The surface this binder covers is a hydrophobic patch, built from tryptophans and aliphatic side chains, with acidic loops and a short acidic stretch of helix around it. It belongs to alpha N-terminal protein methyltransferase 1 from Suessiales.

Target sequence: MGKKPHRSQKVKRPLVQPRPATLGQRVRELGQDIRGVDDSGREYRSLSELWLLQGQQRDKFYKVNENWWVKGYEGRVSLEGTMIGDEASQEDVQHSQDFLRKALEGMPDDPCSALDCGAGIGRVTKAVLLPAVAGSVTLVDQSERWLETAKKYLEHEADRCHFIHCRLETYQPSSSFDIIWIQWTLQYLTDEDVVHLLQNLSAGLTPQGVIVLKENNMSQDSFSFHMDTPGKEGRFDMTRSPKHLHVLVELAGLRVIHMELWDECSCWVLRCLSEEVPEIAPDVPGQGQ

We start from a helical minibinder of 93 residues: SRVDEVMDEVRRFLRRRGNDNERALAVLRSRFERFDALLKNPGSTYLRLFFVADRIKRNLRSLGFSNEDIARALRYVISGHPGDIGRYDFLLR

Predicted structure:
Amino acid sequence: MGKKPHRSQKVKRPLVQPRPATLGQRVRELGQDIRGVDDSGREYRSLSELWLLQGQQRDKFYKVNENWWVKGYEGRVSLEGTMIGDEASQEDVQHSQDFLRKALEGMPDDPCSALDCGAGIGRVTKAVLLPAVAGSVTLVDQSERWLETAKKYLEHEADRCHFIHCRLETYQPSSSFDIIWIQWTLQYLTDEDVVHLLQNLSAGLTPQGVIVLKENNMSQDSFSFHMDTPGKEGRFDMTRSPKHLHVLVELAGLRVIHMELWDECSCWVLRCLSEEVPEIAPDVPGQGQ
Amino acid sequence: SRVDEVMDEVRRFLRRRGNDNERALAVLRSRFERFDALLKNPGSTYLRLFFVADRIKRNLRSLGFSNEDIARALRYVISGHPGDIGRYDFLLR
Repeated sequence: MGKKPHRSQKVKRPLVQPRPATLGQRVRELGQDIRGVDDSGREYRSLSELWLLQGQQRDKFYKVNENWWVKGYEGRVSLEGTMIGDEASQEDVQHSQDFLRKALEGMPDDPCSALDCGAGIGRVTKAVLLPAVAGSVTLVDQSERWLETAKKYLEHEADRCHFIHCRLETYQPSSSFDIIWIQWTLQYLTDEDVVHLLQNLSAGLTPQGVIVLKENNMSQDSFSFHMDTPGKEGRFDMTRSPKHLHVLVELAGLRVIHMELWDECSCWVLRCLSEEVPEIAPDVPGQGQ
Repeated sequence: SRVDEVMDEVRRFLRRRGNDNERALAVLRSRFERFDALLKNPGSTYLRLFFVADRIKRNLRSLGFSNEDIARALRYVISGHPGDIGRYDFLLR
């Protein structure tokens, strides 16, 4: 009994209970239990320890990465590839086409619209999304230069493409999509902002819509924090385990329909967990219809 | 092996700088050994080679190596394998 907490209430909790933990609190609680490493071999007992010892605030984390993505454009773009090169891009596209086909199984209607979230030059838009939808693809990226390159890269499909210059941690869709594609993008976001983005994207799904997520994978139940050399090419990102990412997906109110490991990636099909009926709009409150 | 030679050179570099980090060396060796094994396996994807090489590069940058030294180390391991080394130039950027 000693230091053990006594039941604060006899055998019942009053109806006036403490408010549930905020999303920020729940994400921080997750971060207390996940161990990890960085590229120098340093071990961390928790994600919270990482941020404390690295001396980085979330704003500084995003500022370093912003500089890398905005200023590092020169020399990192090819006609068919990006950082991964043309041959690796073709391997990835082939898998993504097959995986998307699987994600669309059982979708009641043919997909009409897609969002490429963190689109870069639009290699996934061109090779995967435009062939799969009857209508249009919207590309969102924080780099104006990447989007300018994407407009040229996609010029033969320009009437089917919409380009949005926006930071992902603040992005809120103004349209609904049958397919939302997120690939190699969440690694640049904090856990809290991953959940916020996924919540915002969930609100941008059509009733039949899915989110397809493709991210780097940790084989062990831990994080791996990656940091380039300080200076002109520094960037920070985090590789999450499937278990870690699954918790974030659930915190965002999404349901995992399918997950598989392919190469160095975890690949996910997600749907909204909402209990609302897809064919009936629930935003007609108070009507006695 | 060429991986052994590279790791010996990395160890000497770190010792000259007073950076005796055996855990970092163990991580780096494991990544180089995986990279070498992927180069030997004809079923390896370019994508997997890219990710392993990228992790090696970031590892070495965090230890203070220049991009030129990193590219030289990767090229040395690649060139120990048969075939056109030029097909792997994308890994060196």

Every structure here is computed, and every verdict rests on a prediction of the interface, with no affinity measured. Each variant makes a few swaps in the template, our best design so far. Swapped residues are always the binder's, and the partners they touch are the target's.

## Variant 1: F50V and R55Q

We begin in helix 3, where Phe50 rests on the target's Met83 and Ile84, while Arg55 only grazes Asn217, Thr239 and Glu264. Computed binding goes up, and this becomes the template.

Val50 keeps Ile84, and Gln55 brushes Asp228. The binder's Phe90 now reaches Ile84 and Gly85, and its Arg87 pairs with the target's Glu87. Perhaps the smaller valine lets helix 5 settle closer.

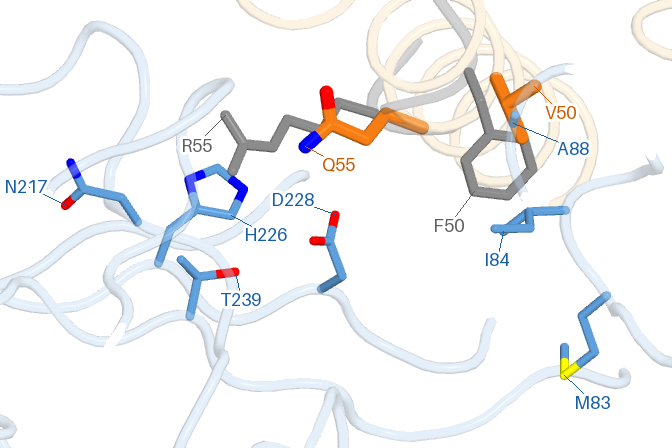
F50V and R55Q near Met83, Ile84 and Asp228, with old side chains gray, new ones orange and target residues blue. Dashes in these pictures mark polar contacts in a single prediction; only those that persist from model to model count as bonds in the text.

## Variant 2: R34L and R58K

Arg34, in helix 2, forms a salt bridge with Glu264. Arg58, in helix 3, bridges to Asp228 and Asp237. The result is a large predicted loss.

The model cannot place this binder with confidence. Leucine cannot pair with a carboxylate, and lysine offers fewer hydrogen bonds than arginine, so either could be responsible.

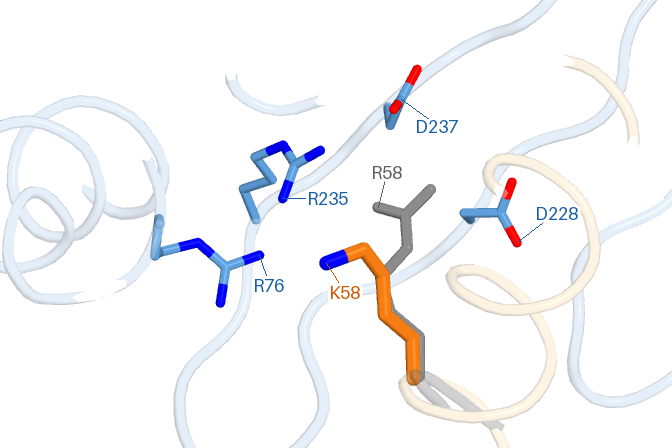
R58K, overlaid on the template's pose, near Asp228, Arg235 and Asp237.

## Variant 3: L47V and F90Q

Leu47, in helix 3, nestles among Ile84, Ala88, Trp184 and Trp262, with its backbone hydrogen-bonded to Glu91. Phe90, in helix 5, covers Met83, Ile84 and Gly85. This variant is a poorer predicted binder.

Val47 no longer reaches Ile84, and Gln90 trades its packing for a hydrogen bond to that residue's backbone. Both swaps uncover the same hydrophobic spot, which probably explains the cost.

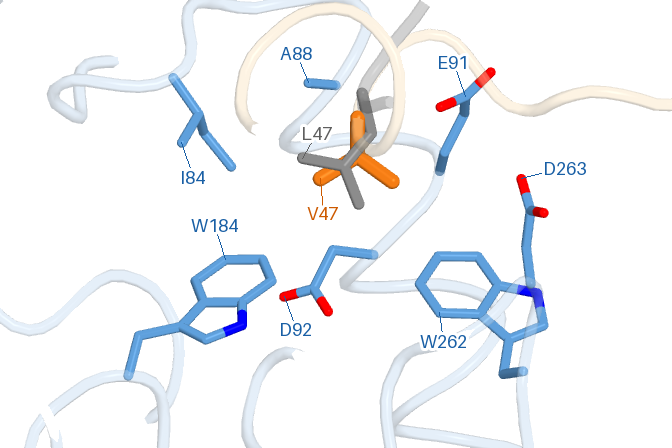
L47V among Ile84, Ala88, Trp184 and Trp262.

## Variant 4: R48S and I78K

Arg48, in helix 3, makes salt bridges with Asp263 and Glu264. Ile78, in helix 4, has no lasting partner. Predicted binding is reduced.

Lys78 also stays clear of the target. Ser48 keeps touching the acidic pair but has no charge to offer, and the binder's Arg87 and Phe90 lose contacts too. The missing salt bridges are the likeliest cause.

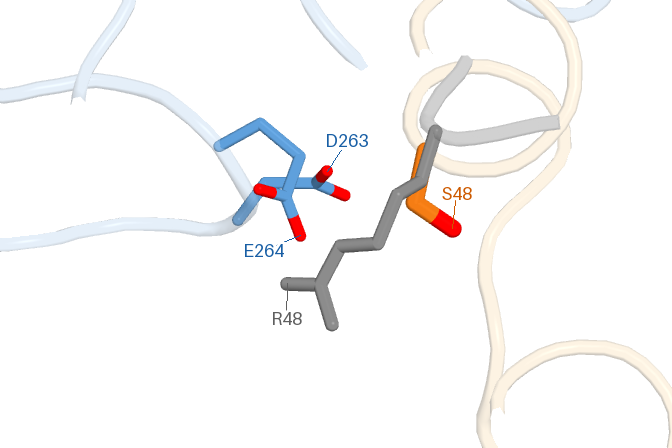
R48S beside Asp263 and Glu264.

## Variant 5: N21Q and D54I

Asn21, in a loop, just brushes Ser40, and Asp54, in helix 3, lies at the edge of contact with Arg235. The variant comes out behind in the prediction.

Neither new residue holds on to the target. Such faint contacts explain little, though a negative charge near Arg235 may help.

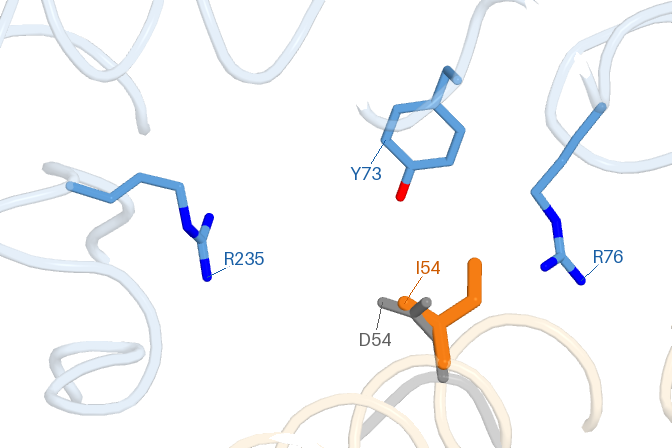
D54I near Tyr73, Arg76 and Arg235.

## Variant 6: S30A, R34H and I85Q

In helix 2, Ser30 grazes Gln220 and Arg34 pairs with Glu264. Ile85, in helix 5, has no regular contact. Here we get a predicted gain, and all three swaps carry forward.

His34 hydrogen-bonds to Glu264, while Ala30 and Gln85 stay off the target. The binder's Arg58 adds a hydrogen bond to the backbone of Asp228. Position 34 can apparently do without a salt bridge, but we cannot assign the gain to one swap.

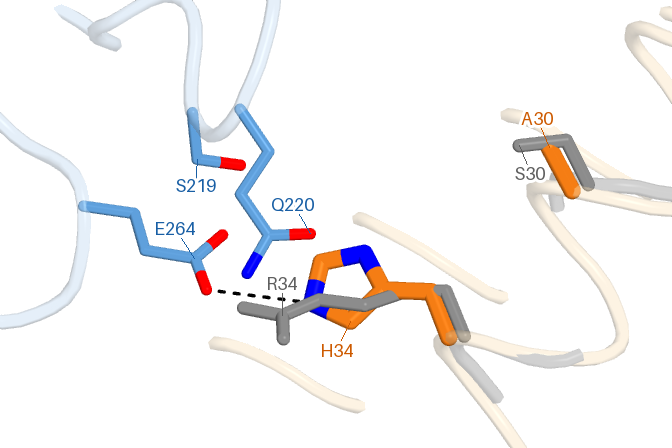
R34H and S30A near Ser219, Gln220 and Glu264.

## Variant 7: T45K and R93F

Thr45, in the loop before helix 3, sits against Glu91 and hydrogen-bonds to Asp263. The terminal Arg93 bonds to the backbone of Val77. Computed binding goes down sharply.

Lys45 touches Glu91, Trp262 and Asp263 but loses the hydrogen bond, and Phe93 only skims Gly75 and Arg76. The binder's His34 and Arg58 lose hydrogen bonds as well. Nearby acids, it seems, do not guarantee that a lysine fits.

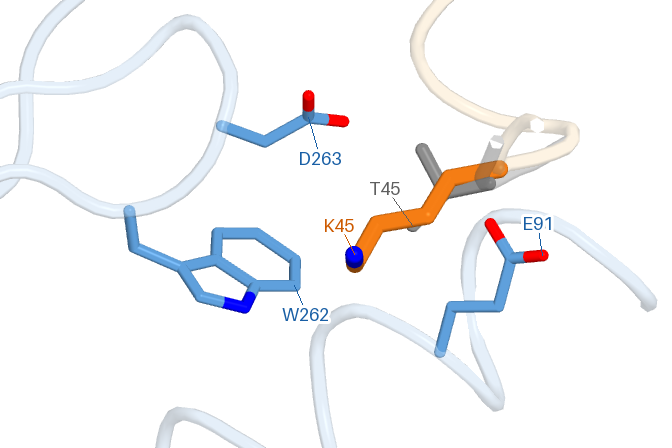
T45K beside Glu91, Trp262 and Asp263.

## Variant 8: L47A and S62L

Leu47 fills the patch by the tryptophans, and Ser62, further along helix 3, scarcely meets Gly231. This is a much poorer predicted binder.

It docks differently, with Ala47 against His226 and Thr239, and Leu62 free. Alanine is probably too small to anchor the helix in its old place.

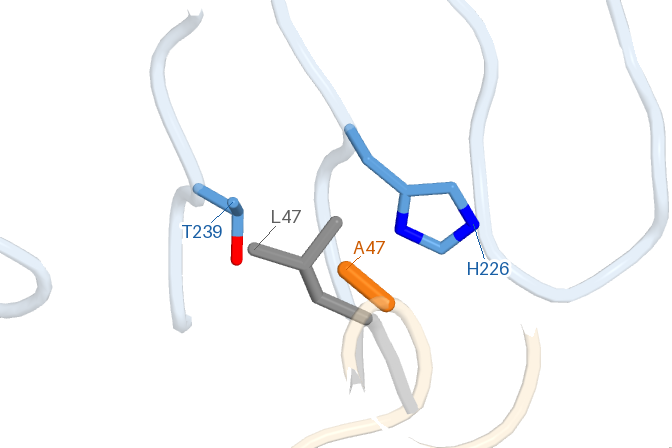
L47A near His226 and Thr239, with the template overlaid on the variant's pose.

## Variant 9: R23Y, R48K and S62N

Arg23, in helix 2, leans on Gly41, and Ser62 grazes Gly231. Arg48 hydrogen-bonds to Asn216 and the backbone of Asp263, and pairs with Glu264. The variant falls far behind in the prediction.

Tyr23 keeps Gly41, and Asn62 makes only glancing contacts. Lys48 still touches the acidic pair, but the hydrogen bonds and salt bridge are gone. That suggests arginine's branched guanidinium group matters beyond its charge.

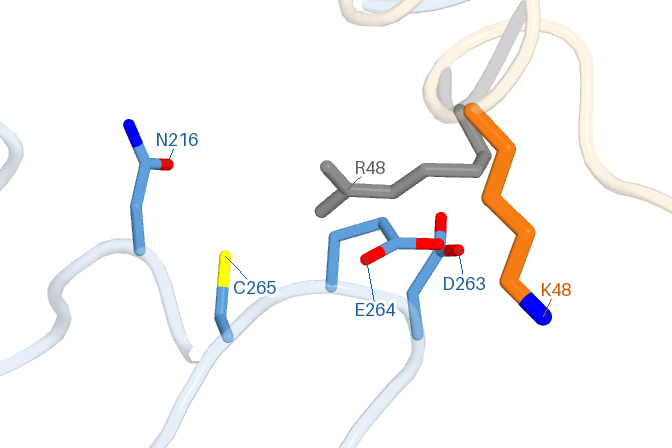
R48K beside Asn216, Asp263 and Glu264.

## Variant 10: R23M, R48H and R87Q

Arg23 rests on Gly41, Arg48 holds Asn216, Asp263 and Glu264, and Arg87, in helix 5, pairs with the target's Glu87. Predicted binding is greatly reduced.

No reliable docking emerges. Removing three arginines probably weakens the attraction to this acidic surface.

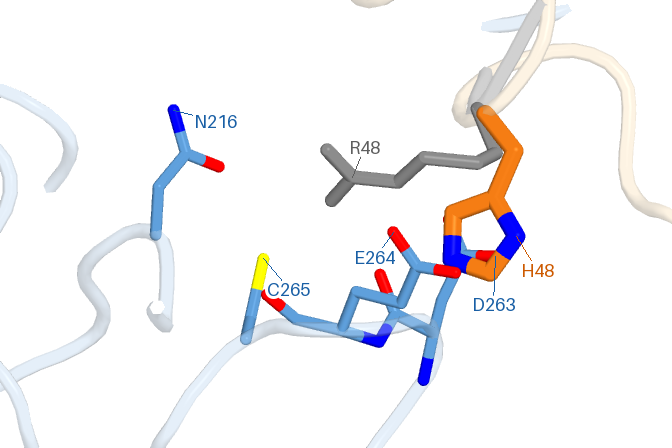
R48H, overlaid on the template's pose, near Asn216, Asp263 and Glu264.

## Variant 11: Y46D, L47V and F90Y

Tyr46, in helix 3, lies against Glu87 with a backbone hydrogen bond to Glu91. Leu47 occupies the hydrophobic patch, and Phe90 covers Ser78, Ile84 and Gly85. We see a steep predicted loss.

The binder's placement is uncertain. Plausibly, Asp46 repels the glutamates while valine underfills the patch.

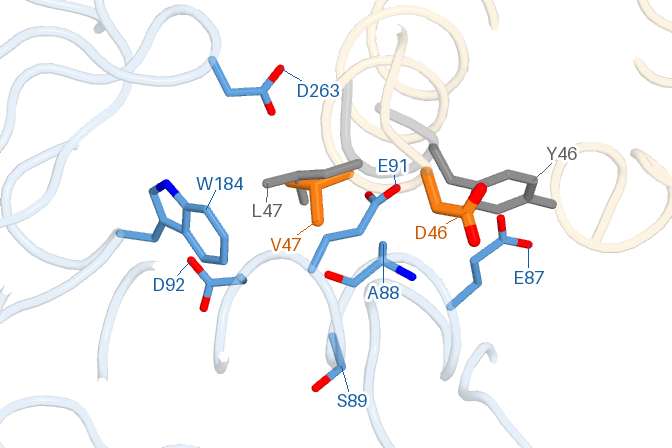
L47V and Y46D, overlaid on the template's pose, near Glu87, Glu91 and Trp184.

## Variant 12: T45I and L47M

Thr45 hydrogen-bonds to Asp263, close to where Leu47 meets the tryptophans. Computed binding drops a long way.

The model settles on no convincing complex. Isoleucine lacks threonine's hydroxyl, and methionine, though hydrophobic, lacks leucine's branched shape. Either difference could matter.

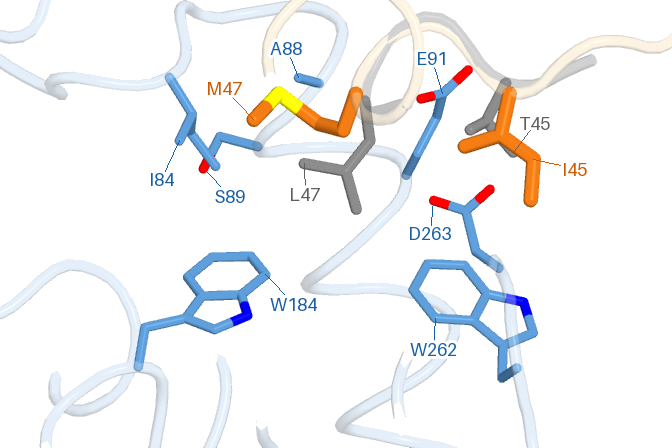
L47M and T45I, overlaid on the template's pose, near Trp184, Trp262 and Asp263.

## Variant 13: R58Q and R93S

Arg58 pairs with Asp237 and bonds to the backbones of Asp228 and Arg235, despite the latter's like charge. Arg93 bonds to the backbone of Val77. This variant, too, comes out far behind in the prediction.

Its binding mode is unresolved. Lysine and glutamine at position 58 have both accompanied large losses, suggesting that the site needs arginine's charge and reach together.

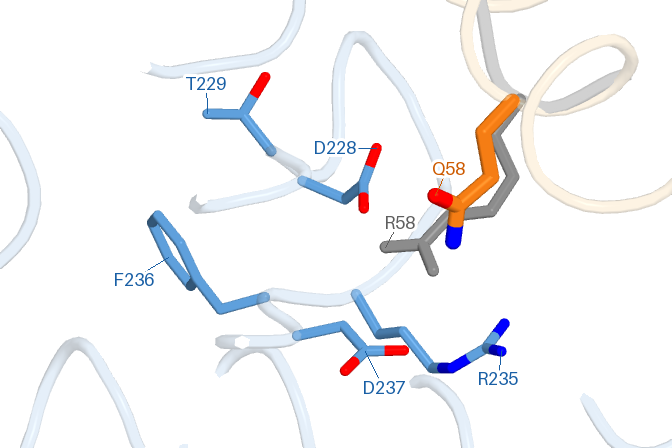
R58Q, overlaid on the template's pose, near Asp228, Arg235 and Asp237.

## Variant 14: V27I and Y46Q

Val27, in helix 2, touches Asp39, and the ring of Tyr46 lies along Glu87. The pair brings a predicted loss.

Ile27 moves to His226, while Gln46 keeps the old contacts and adds Ala88. The binder's Ala24 and Arg58 lose hydrogen bonds to the target's backbone, so a small shift in seating may be to blame.

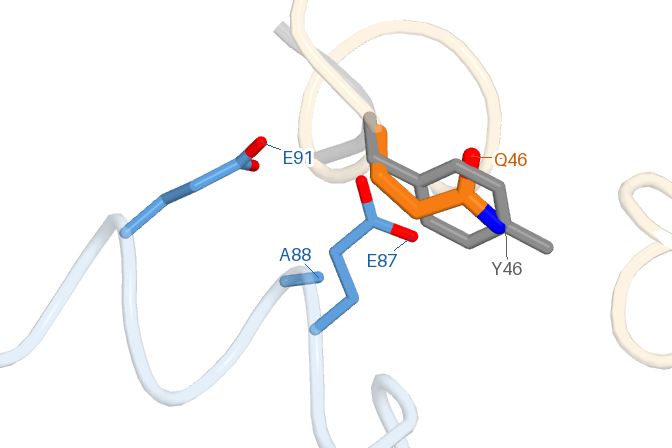
Y46Q beside Glu87, Ala88 and Glu91.

## Variant 15: A24K, R31K and L47N

In helix 2, Ala24 sits snugly on Ser40, backbone bonded to backbone, and Arg31 engages His226 and Asp228. Leu47 lies in the hydrophobic patch. Predicted binding is severely reduced.

The binder takes another position. Neither lysine finds a stable partner, and Asn47 ends up by Asn217, His226 and Thr239. A polar amide probably suits the patch poorly.

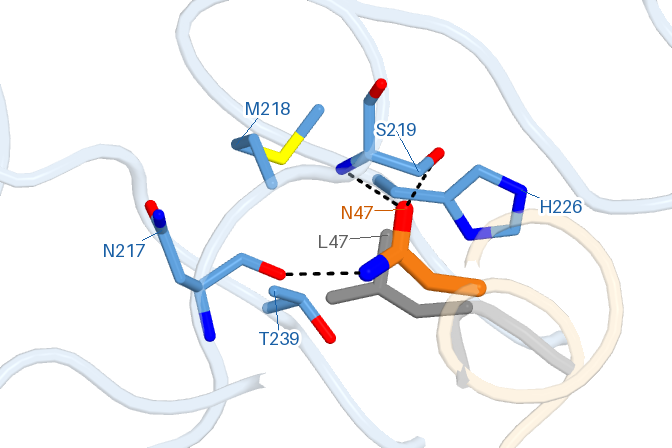
L47N near Asn217, His226 and Thr239, with the template overlaid on the variant's pose.

## Variant 16: R23K and Y46F

Arg23 leans on Gly41, while Tyr46 touches Glu87 and bonds through its backbone to Glu91. This is a better predicted binder, and it becomes the template.

Lys23 and Phe46 make the same contacts as before, so the contacts do not explain the gain. The tyrosine's hydroxyl appears dispensable.

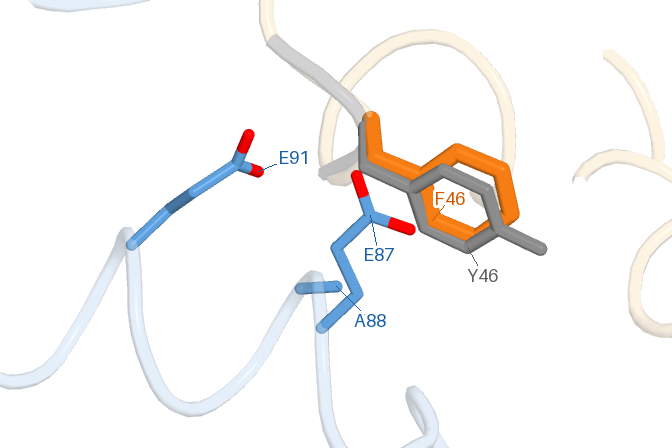
Y46F beside Glu87, Ala88 and Glu91.

## Variant 17: F46Q and D54S

Phe46 lies along Glu87, and Asp54 now forms a salt bridge with Arg235. Computed binding goes down heavily.

Gln46 keeps its contacts and adds Ala88, but Ser54 loses Arg235, and the binder's Arg48 lets go of Asn216. Both the ring and the negative charge may count, since each was also removed in earlier variants that lost ground.

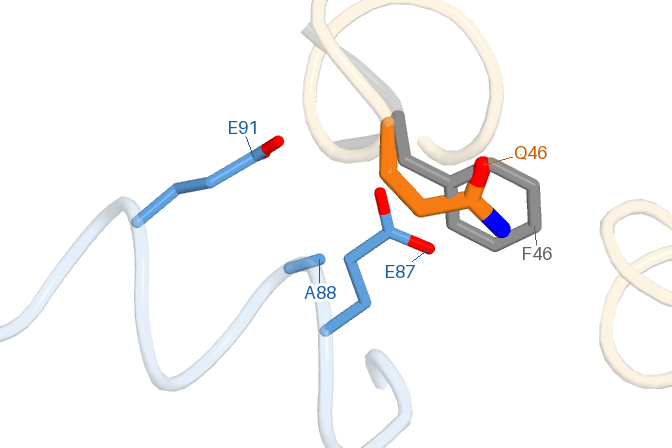
F46Q beside Glu87, Ala88 and Glu91.

## What this target asks of a binder

The best design is variant 16, which carries R23K, S30A, R34H, Y46F, F50V, R55Q and I85Q. It is a far better predicted binder than the start, with a confidently modelled interface.

Final sequence: SRVDEVMDEVRRFLRRRGNDNEKALAVLRARFEHFDALLKNPGSTFLRLVFVADQIKRNLRSLGFSNEDIARALRYVISGHPGDQGRYDFLLR

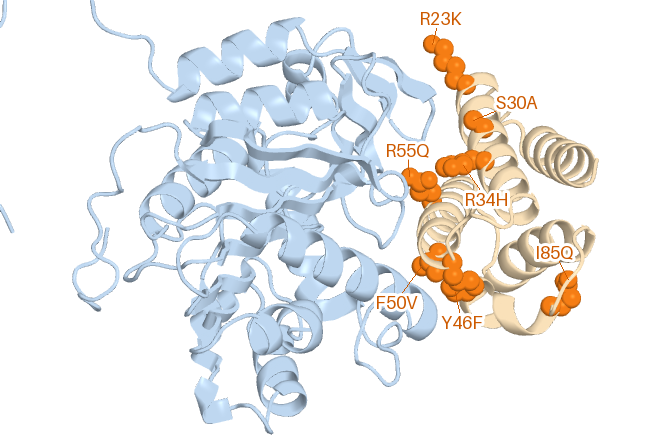
The final complex, with the target pale blue, the binder pale orange and the side chains changed from the start as orange spheres.

No swap was tested alone, so these lessons are inferences. The predictions favor leucine at binder position 47, against the target's Ile84, Ala88, Trp184 and Trp262. Around it, they favor an aromatic ring at 46, a compact valine at 50 and phenylalanine at 90.

On the polar rim, they favor the binder's Arg48 against the target's Asp263 and Glu264, and its Arg58 against Asp228 and Asp237. Support comes from the binder's Thr45 and His34 as hydrogen-bonding groups, a small Ala24, and Arg31, Asp54 and Arg87 as partners for opposite charges.

The predictions argue against shrinking or reshaping the binder's Leu47, putting an acid at 46, or removing the one at 54. They also argue against treating lysine as a substitute wherever an arginine supplies both charge and hydrogen bonds.